# Fitting a minibinder to a Campylobacter exporting protein

An exposed β-strand poses a mixed chemical problem. Its backbone offers hydrogen bonds to a partner that lines up precisely, while the side chains around it need suitable neighbours of their own. On this target, an exporting protein from Campylobacter, those side chains range from oily leucines and valines to charged arginine and lysine. All structures and binding effects described here are computed predictions, not experimental findings.

Target sequence: MSRVLWLLLLSFFSLNAAGLNFEYAKKFELKKDEKAYVFITDRRDGIEDIFEFSWTLFDNTNMVLHTKFRKYPRQIVLSLRRGLELYKQIVLPHLRKEIEGEVMLYLEFKDFKKGIGTFMVYIDDNVKRVNVRFEPNVGDE

Starting minibinder, 71 residues: DESGTLESEYGTYKYEATADYRQPDYKTLILRITLNDGTIYELWGDIPKDEEVDDDEMIELADDVVKLVQQ

Computed backbone of the complex, before any changes:
Amino acid sequence: MSRVLWLLLLSFFSLNAAGLNFEYAKKFELKKDEKAYVFITDRRDGIEDIFEFSWTLFDNTNMVLHTKFRKYPRQIVLSLRRGLELYKQIVLPHLRKEIEGEVMLYLEFKDFKKGIGTFMVYIDDNVKRVNVRFEPNVGDE
Amino acid sequence: DESGTLESEYGTYKYEATADYRQPDYKTLILRITLNDGTIYELWGDIPKDEEVDDDEMIELADDVVKLVQQ
Repeated sequence: MSRVLWLLLLSFFSLNAAGLNFEYAKKFELKKDEKAYVFITDRRDGIEDIFEFSWTLFDNTNMVLHTKFRKYPRQIVLSLRRGLELYKQIVLPHLRKEIEGEVMLYLEFKDFKKGIGTFMVYIDDNVKRVNVRFEPNVGDE
Repeated sequence: DESGTLESEYGTYKYEATADYRQPDYKTLILRITLNDGTIYELWGDIPKDEEVDDDEMIELADDVVKLVQQ
């Protein structure tokens, strides 16, 4: 049991440290209220879904983000404290109970400097169920 | 899983904490904070399965969020 601020200590579980096996990755650098878009097209039926996000508040540690996926808005808080910087979104569930095929989106808050929040989006699509496109498509890939 | 109503210097809010243990090396904690107007904020955290979660630290994080969004 730790009454110490273990969330601020050496427990580090980053997606980058766990491996670089994501089929899609994109860095976004966003000013307040600027939107990022992830267009996800299911290869089976051609249906496109959009995950969008922006941030609105930051207090030097905690970031308030607004996300929307398939008409469902959420307000998410991510933090620069280790273990609190990652949001996970199921994009496509398993097709069958016993078969892995889930498509997952990960949104990671990386850094904040000079009014700009830096985020990474990763998509785990190991059976290649989707095509993904990002907007804005500027900066690092 | 845990839920309740808390009162802070920055307002009264409801909280709901759940944990997801499906991953082999870590557990995912989700804290949902509901303000009086119905707005919900979600905090997400991954921690190693062998580390204990301090309830007071989770409440402190929730209070920080309420302070941030209610200013």

The binder lays its fourth strand along target Gln75 to Val77 and rests its helix alongside. Each candidate is made from the best design so far and compared with it.

## The pairing strand and the helix beside it

Binder Thr39, on the fourth strand, grazes target Gln75, and Asp64, on the helix, grazes target Asp59 and Asn62. Does T39M/D64N reduce the binder's hold?

Result: No, the predicted hold is about the same, and the starting design stays. Met39 still only brushes target Gln75, and Asn64 brushes Asn62. The pose shifts and binder Tyr26 loses its hydrogen bond to target Lys88, apparently at little net cost.

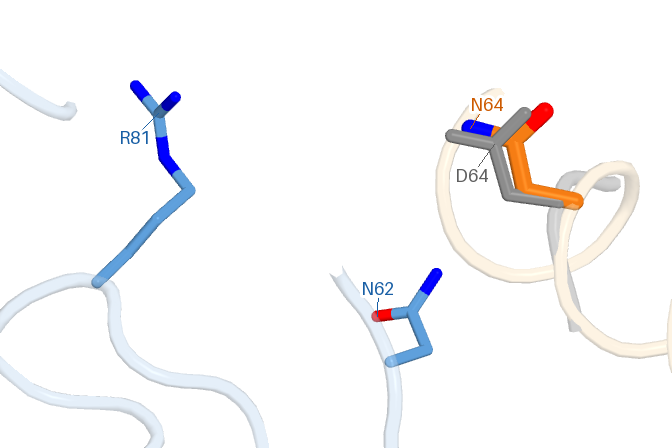
D64N near target Asn62 and Arg81, with the old side chain gray, the new one orange and the target's residues blue. The close-ups each come from a single predicted structure, whose polar contacts are dashed; the text counts only contacts that most of the models share.

Binder Glu42 pairs its backbone with target Gln75 and Val77, rests on Ile76 and forms a salt bridge with Arg74. On the helix, Leu68 nestles among target Leu57, Asp59, Asn62 and Val64. Can E42D/L68K be made without losing binding?

Result: No, binding is expected to drop sharply. The candidate has no reliable placement on the target. Aspartate shortens the reach toward Arg74 and lysine brings charge to a partly oily patch, so either could contribute.

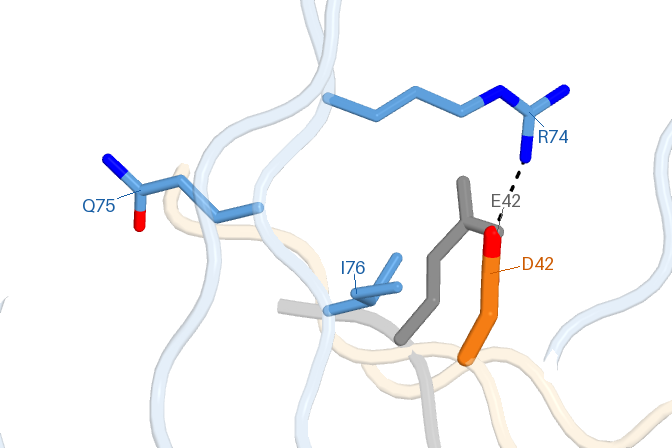
E42D beside target Arg74, Gln75 and Ile76.

Binder Trp44, on the fourth strand, lies against target Tyr87 and Lys88, while Val65 on the helix touches target Val77. Does W44E/V65Y leave affinity intact?

Result: No, predicted affinity falls steeply. The bound arrangement becomes uncertain. Glutamate gives up a broad aromatic surface, and tyrosine may be too large for the valine's space.

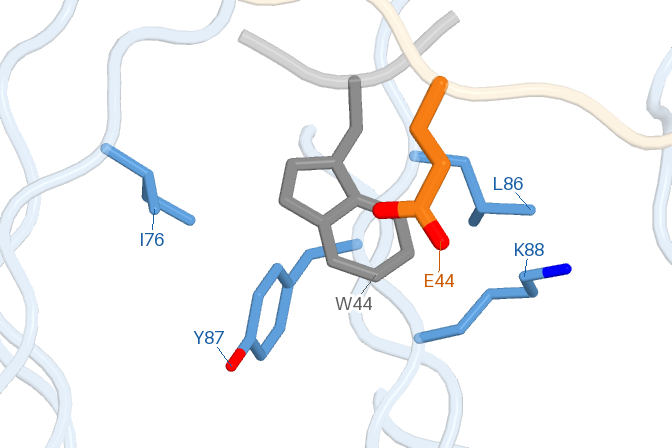
W44E with target Ile76, Leu86, Tyr87 and Lys88.

Binder Glu51, in a loop, leans on target Trp6, and Val65 meets target Val77. Does E51F/V65D favour binding or disfavour it?

Result: It strongly disfavours it in the prediction, and no dependable pose emerges. Burying aspartate against a valine would strip water from a charge without supplying a partner. That is a plausible cause, although the loop substitution may share the blame.

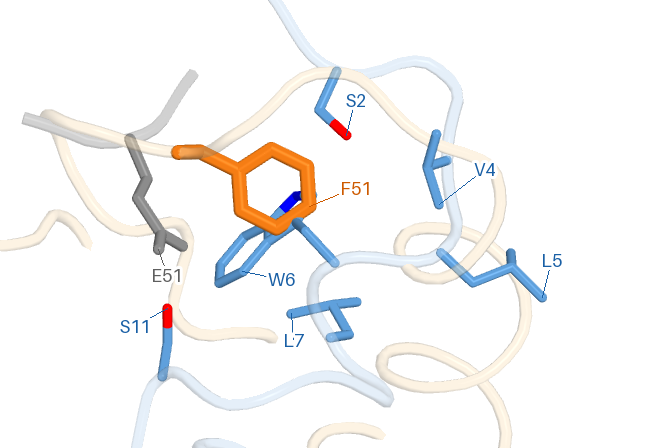
E51F laid onto the earlier design's pose, near target Leu5, Trp6 and Leu7.

On the binder's helix, Leu61 touches target Leu84, and Leu68 covers the patch around target Leu57 and Val64. Is L61E/L68N a help, a hindrance or neither?

Result: A large hindrance to predicted binding. The complex cannot be modelled with confidence. Both substitutions make the helix's hydrophobic face polar, which probably removes much of its reason to lie against the target.

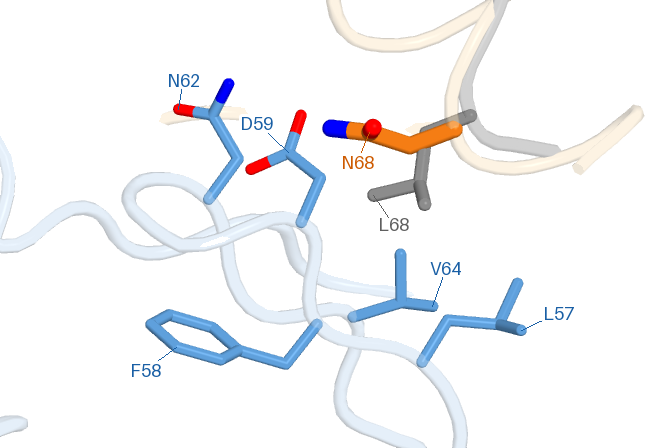
L68N overlaid on the earlier design's pose, among target Leu57, Asp59, Asn62 and Val64.

Binder Tyr41, on the fourth strand, spreads across target Val64, Gln75 and Val77, while Trp44 meets target Tyr87 and Lys88. Does Y41Q/W44S loosen the hold?

Result: Yes, the modelled hold is much weaker, with no trustworthy pose. The loss of both rings suggests that backbone pairing needs support from side-chain packing, though their shares cannot be separated.

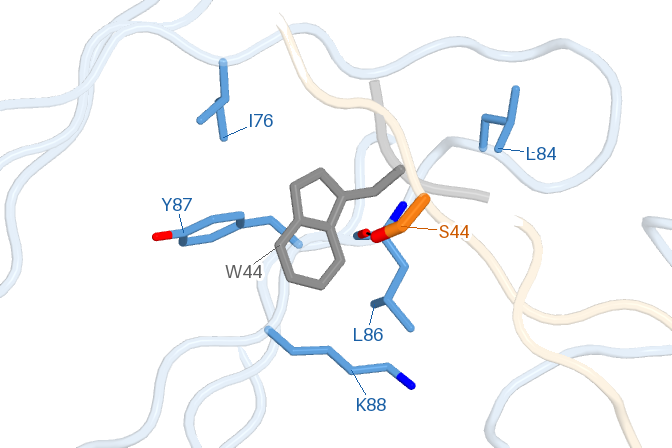
W44S with target Ile76, Tyr87 and Lys88.

Binder Tyr41 covers target Val64, Gln75 and Val77, whereas Glu57 on the helix only skims target Arg3 and Leu7. Can Y41K/E57T go in at no cost to binding?

Result: No, binding is predicted to drop, and the starting design remains the best design so far. The candidate's placement is uncertain. Since Glu57 contributes so little contact, the likelier cause is trading a flat ring for a flexible, charged chain.

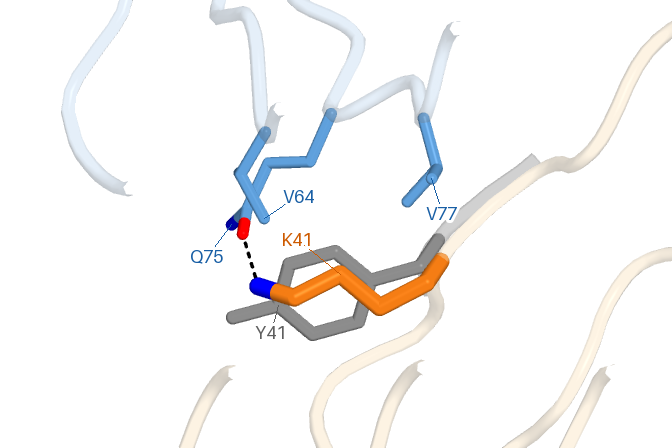
Y41K facing target Val64, Gln75 and Val77.

## Around the edge of the contact surface

Binder Ala62 sits in the helix and has no lasting contact with the target. Does A62G leave affinity as it is?

Result: No, predicted affinity increases, and A62G is carried forward. Gly62 makes no lasting contact either. Glycine usually destabilises a helix, and the contacts do not explain this gain.

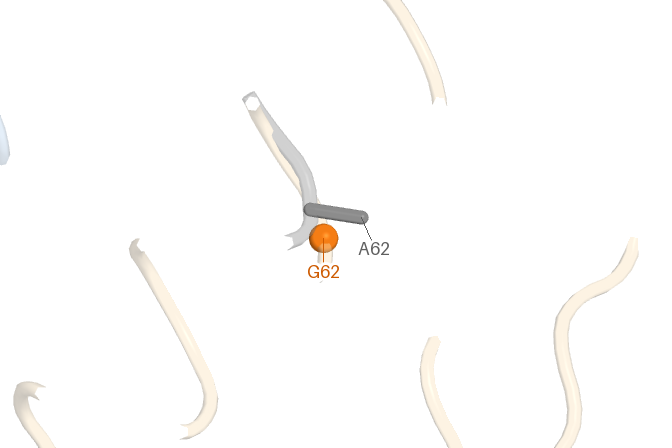
A62G, with no target residue close enough to be drawn.

Binder Tyr21 lies in a loop without a steady target partner, and Pro48, on the fourth strand, rests on target Phe13. Is binding favoured or disfavoured by Y21P/P48M?

Result: Predicted binding is strongly favoured, and both substitutions join A62G in the best design so far. Neither new residue holds a contact with the target, but the pose shifts. Binder Asp20 gains a salt bridge with target Lys88, Arg22 settles against target Met104, and Gln23 reaches target Leu20. Proline restricts the backbone and may shape the loop for these contacts, while removing Pro48 may let the strand adjust. Neither substitution can be credited alone.

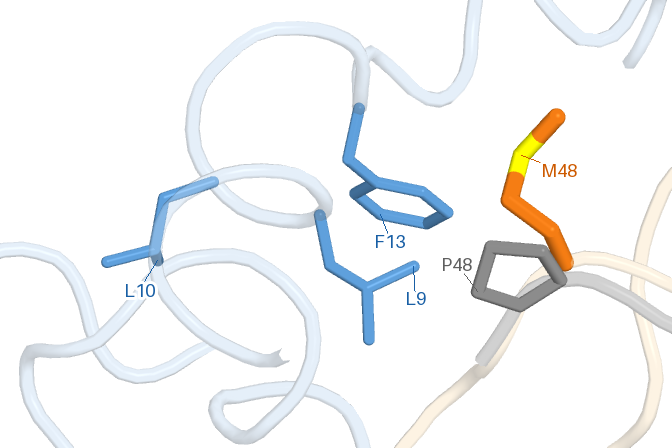
P48M near target Leu9, Leu10 and Phe13.

## The central strand and its neighbours

Binder Glu42 keeps its salt bridge with target Arg74 and its backbone bonds to Gln75 and Val77. Does E42I help, hinder or do neither?

Result: It hinders predicted binding and is not kept. Ile42 preserves the backbone bonds but cannot form the salt bridge. This candidate alone cannot distinguish the cost of removing glutamate from that of adding isoleucine.

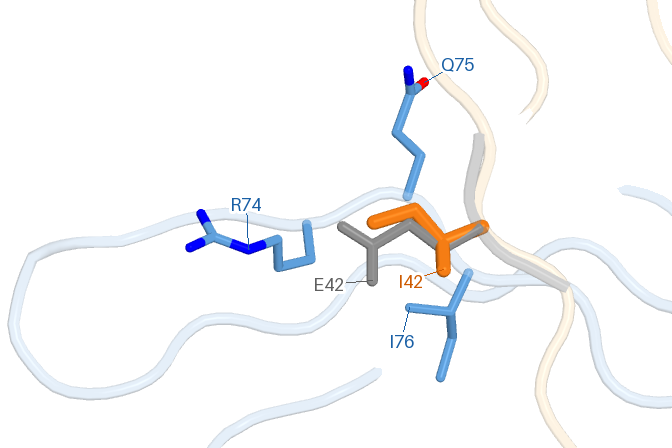
E42I beside target Arg74, Gln75 and Ile76.

Binder Pro24, in the loop, has no regular target contact, and Tyr41 now lies on target Val64 and Gln75. Does P24M/Y41L weaken the hold?

Result: Yes, the computed hold is reduced. Met24 just reaches target Ala18, and Leu41 keeps Gln75 but misses Val64. Binder Ile40 also loses its backbone hydrogen bond to Gln75, and binder Leu68 comes away from Val64. The tyrosine ring may help seat both strand and helix, although P24M could also matter.

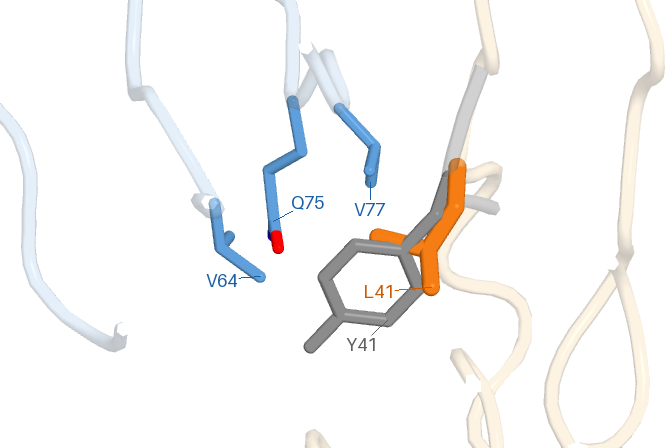
Y41L with target Val64, Gln75 and Val77.

Binder Leu43, on the fourth strand, touches target Val77 and Leu84, and Leu68 sits among target Leu57, Asp59, Asn62 and Val64. Can the binder take L43Y/L68Y without losing affinity?

Result: No, a large loss is predicted. Tyr43 meets target Val77 and Ser79 and hydrogen-bonds to Glu85, but leaves Leu84. Tyr68 retains only target Asp59, and binder Asp46 loses its backbone pairing with target Gly83. The larger rings seem to disturb a close fit, which the new hydrogen bond does not make up for.

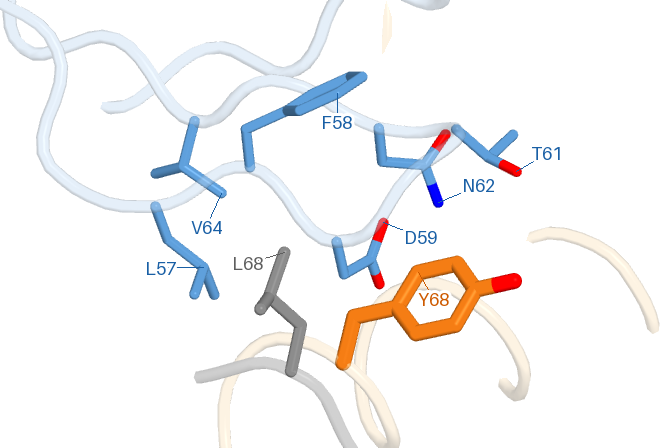
L68Y among target Leu57, Asp59, Asn62 and Val64.

Binder Met58, in the helix, makes no persistent contact with the target. Is affinity intact after M58I?

Result: Yes, predicted affinity is about the same, and Met58 stays. Ile58 does not engage the target either, which fits a neutral exchange of hydrophobic side chains.

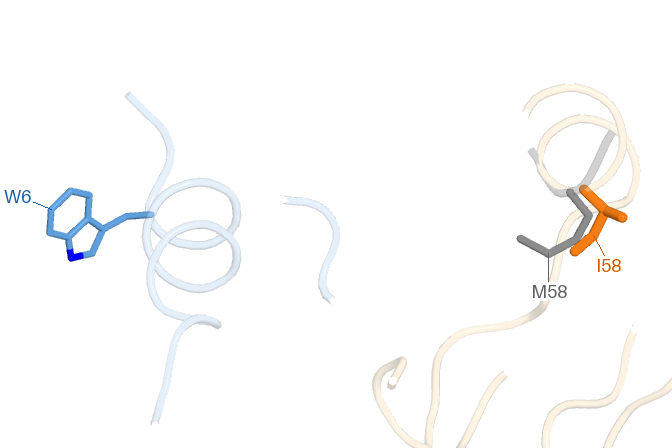
M58I near target Trp6.

Binder Glu42 meets target Arg74 through its charge, and Gln75 and Val77 through its backbone. Does E42A work for binding or against it?

Result: Neither, it seems, as predicted binding is little changed, and Glu42 stays. Ala42 keeps the backbone bonds without the salt bridge, so the bridge appears dispensable. The loss with E42I therefore probably reflects isoleucine itself, perhaps its branched bulk, though the contacts do not show why.

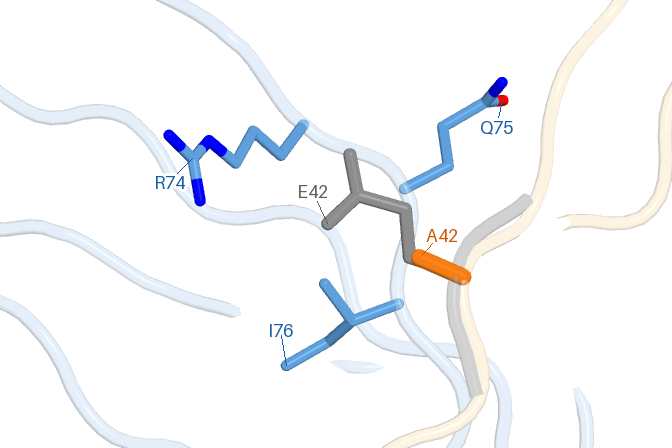
E42A beside target Arg74, Gln75 and Ile76.

## The loops and the helix face

Binder Leu29, on the third strand, has no steady partner on the target, while Leu61 rests on target Leu84. What is the verdict on L29A/L61V: help, hindrance or neither?

Result: A severe hindrance to modelled binding, leaving no reliable pose. Valine is shorter than leucine and less suited to a helix, while alanine at 29 may leave a gap in the binder's own packing. Either could be responsible.

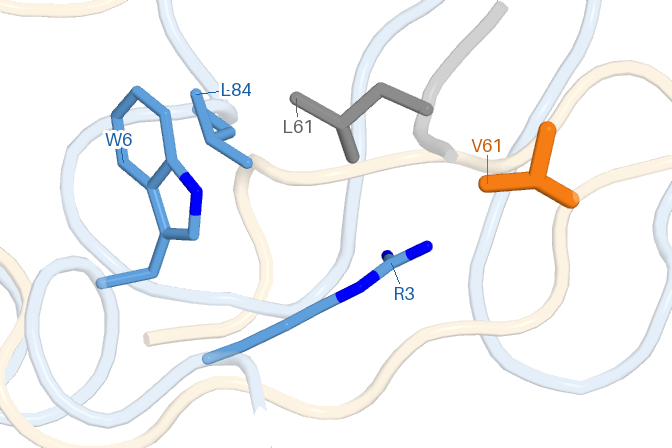
L61V laid onto the earlier design's pose, with target Arg3, Trp6 and Leu84.

Binder Gln23 reaches from its loop to target Leu20. Does Q23R lessen the binder's grip?

Result: No, the predicted grip is essentially unaffected, and Gln23 is retained. Arg23 touches target Ala18 as well as Leu20, but brings its positive charge near Lys88. Added packing and repulsion may roughly cancel.

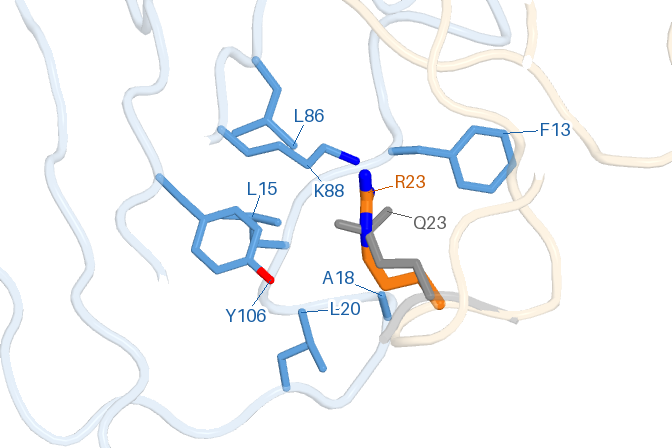
Q23R near target Ala18, Leu20 and Lys88.

Binder Arg22 forms salt bridges with target Glu102 and Asp124, hydrogen-bonds to the Glu102 backbone and lies against Glu102 and Met104. Binder Trp44 covers target Ile76, Tyr87 and Lys88 and pairs its backbone with Val77. Can R22D/W44F be introduced without sacrificing binding?

Result: No, binding is expected to drop. Asp22 sets a negative charge near target Glu102 in place of the arginine's contacts. Phe44 keeps the backbone pairing and the contacts with target Ile76 and Tyr87, but loses Lys88. Charge reversal is the likelier cause, though the smaller ring may contribute.

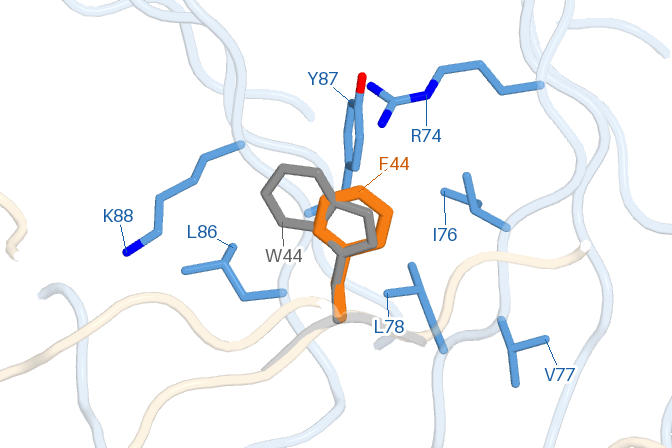
W44F with target Ile76, Val77, Tyr87 and Lys88.

Binder Glu52 occupies a loop and has no sustained target contact. Does E52D preserve affinity?

Result: Yes, computed affinity is about level, and the best design so far is unchanged. Asp52 keeps the charge and likewise finds no partner, so the target probably sees little difference.

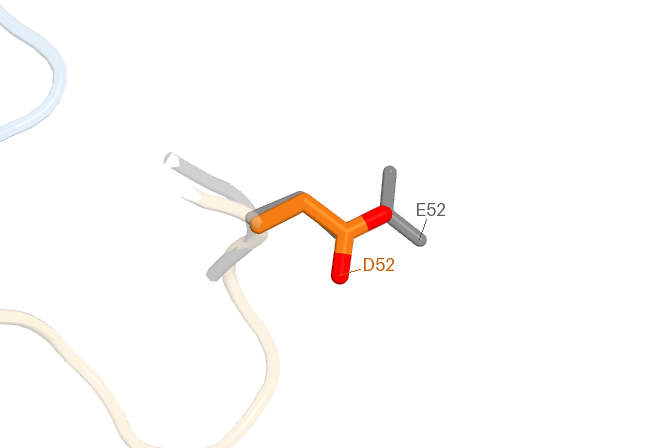
E52D, with no target residue near enough to be shown.

On the binder's helix, Glu60 has no stable target contact, and its neighbour Leu61 touches target Leu84. Does E60Y/L61Y favour or disfavour binding?

Result: It heavily disfavours predicted binding, and no convincing pose is found. Tyrosine may crowd the space beside Leu84. Glutamate, valine and tyrosine at 61 all accompany large losses, suggesting a need for leucine's shape, although each comes with a second substitution.

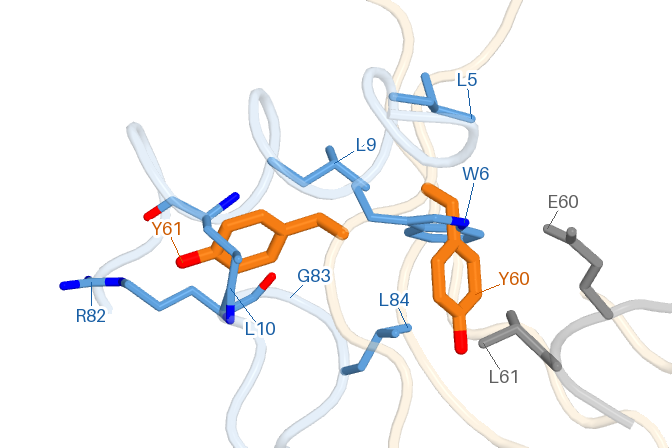
E60Y/L61Y overlaid on the earlier design's pose, near target Trp6, Leu9, Arg82 and Leu84.

## The interface as a whole

The best design overall carries Y21P/P48M/A62G and is predicted to bind far better than the start, with a confidently modelled interface.

Final sequence: DESGTLESEYGTYKYEATADPRQPDYKTLILRITLNDGTIYELWGDIMKDEEVDDDEMIELGDDVVKLVQQ

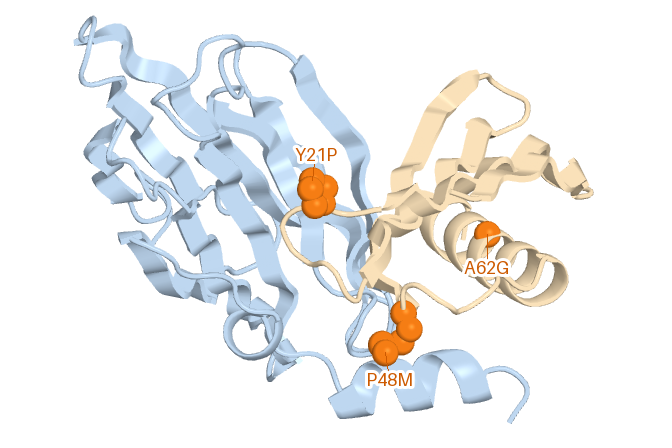
The whole final complex, with the target pale blue, the binder pale orange and the side chains that differ from the start as orange spheres.

What does this target want from a binder? The predictions favour a strand whose backbone, at binder positions 40, 42, 44 and 46, hydrogen-bonds to target Gln75, Val77 and Gly83. Around it they favour aromatic Tyr41 against target Val64 and Gln75, Trp44 against target Ile76, Tyr87 and Lys88, and aliphatic Leu43 against target Val77 and Leu84. Position 42 accepts glutamate or alanine, but fares worse with isoleucine.

On the helix, the predictions favour closely fitting hydrophobic side chains: Leu61 on target Leu84, Val65 on target Val77, and Leu68 and Val69 on target Leu57. Candidates with charged, polar or bulky aromatic residues at 61, 65 or 68 all fare much worse, so these are best avoided. That evidence, like the evidence for 41, 43 and 44, comes from paired substitutions.

At the rim, the favoured design matches charges, with binder Asp20 and Asp46 beside target Lys88 and binder Arg22 beside target Glu102 and Asp124, where an acidic residue looks unwelcome. The predictions also favour Gly62, and Pro21 together with Met48. None of these steadily touches the target, which suggests that residues outside the contact surface can matter by positioning those within it.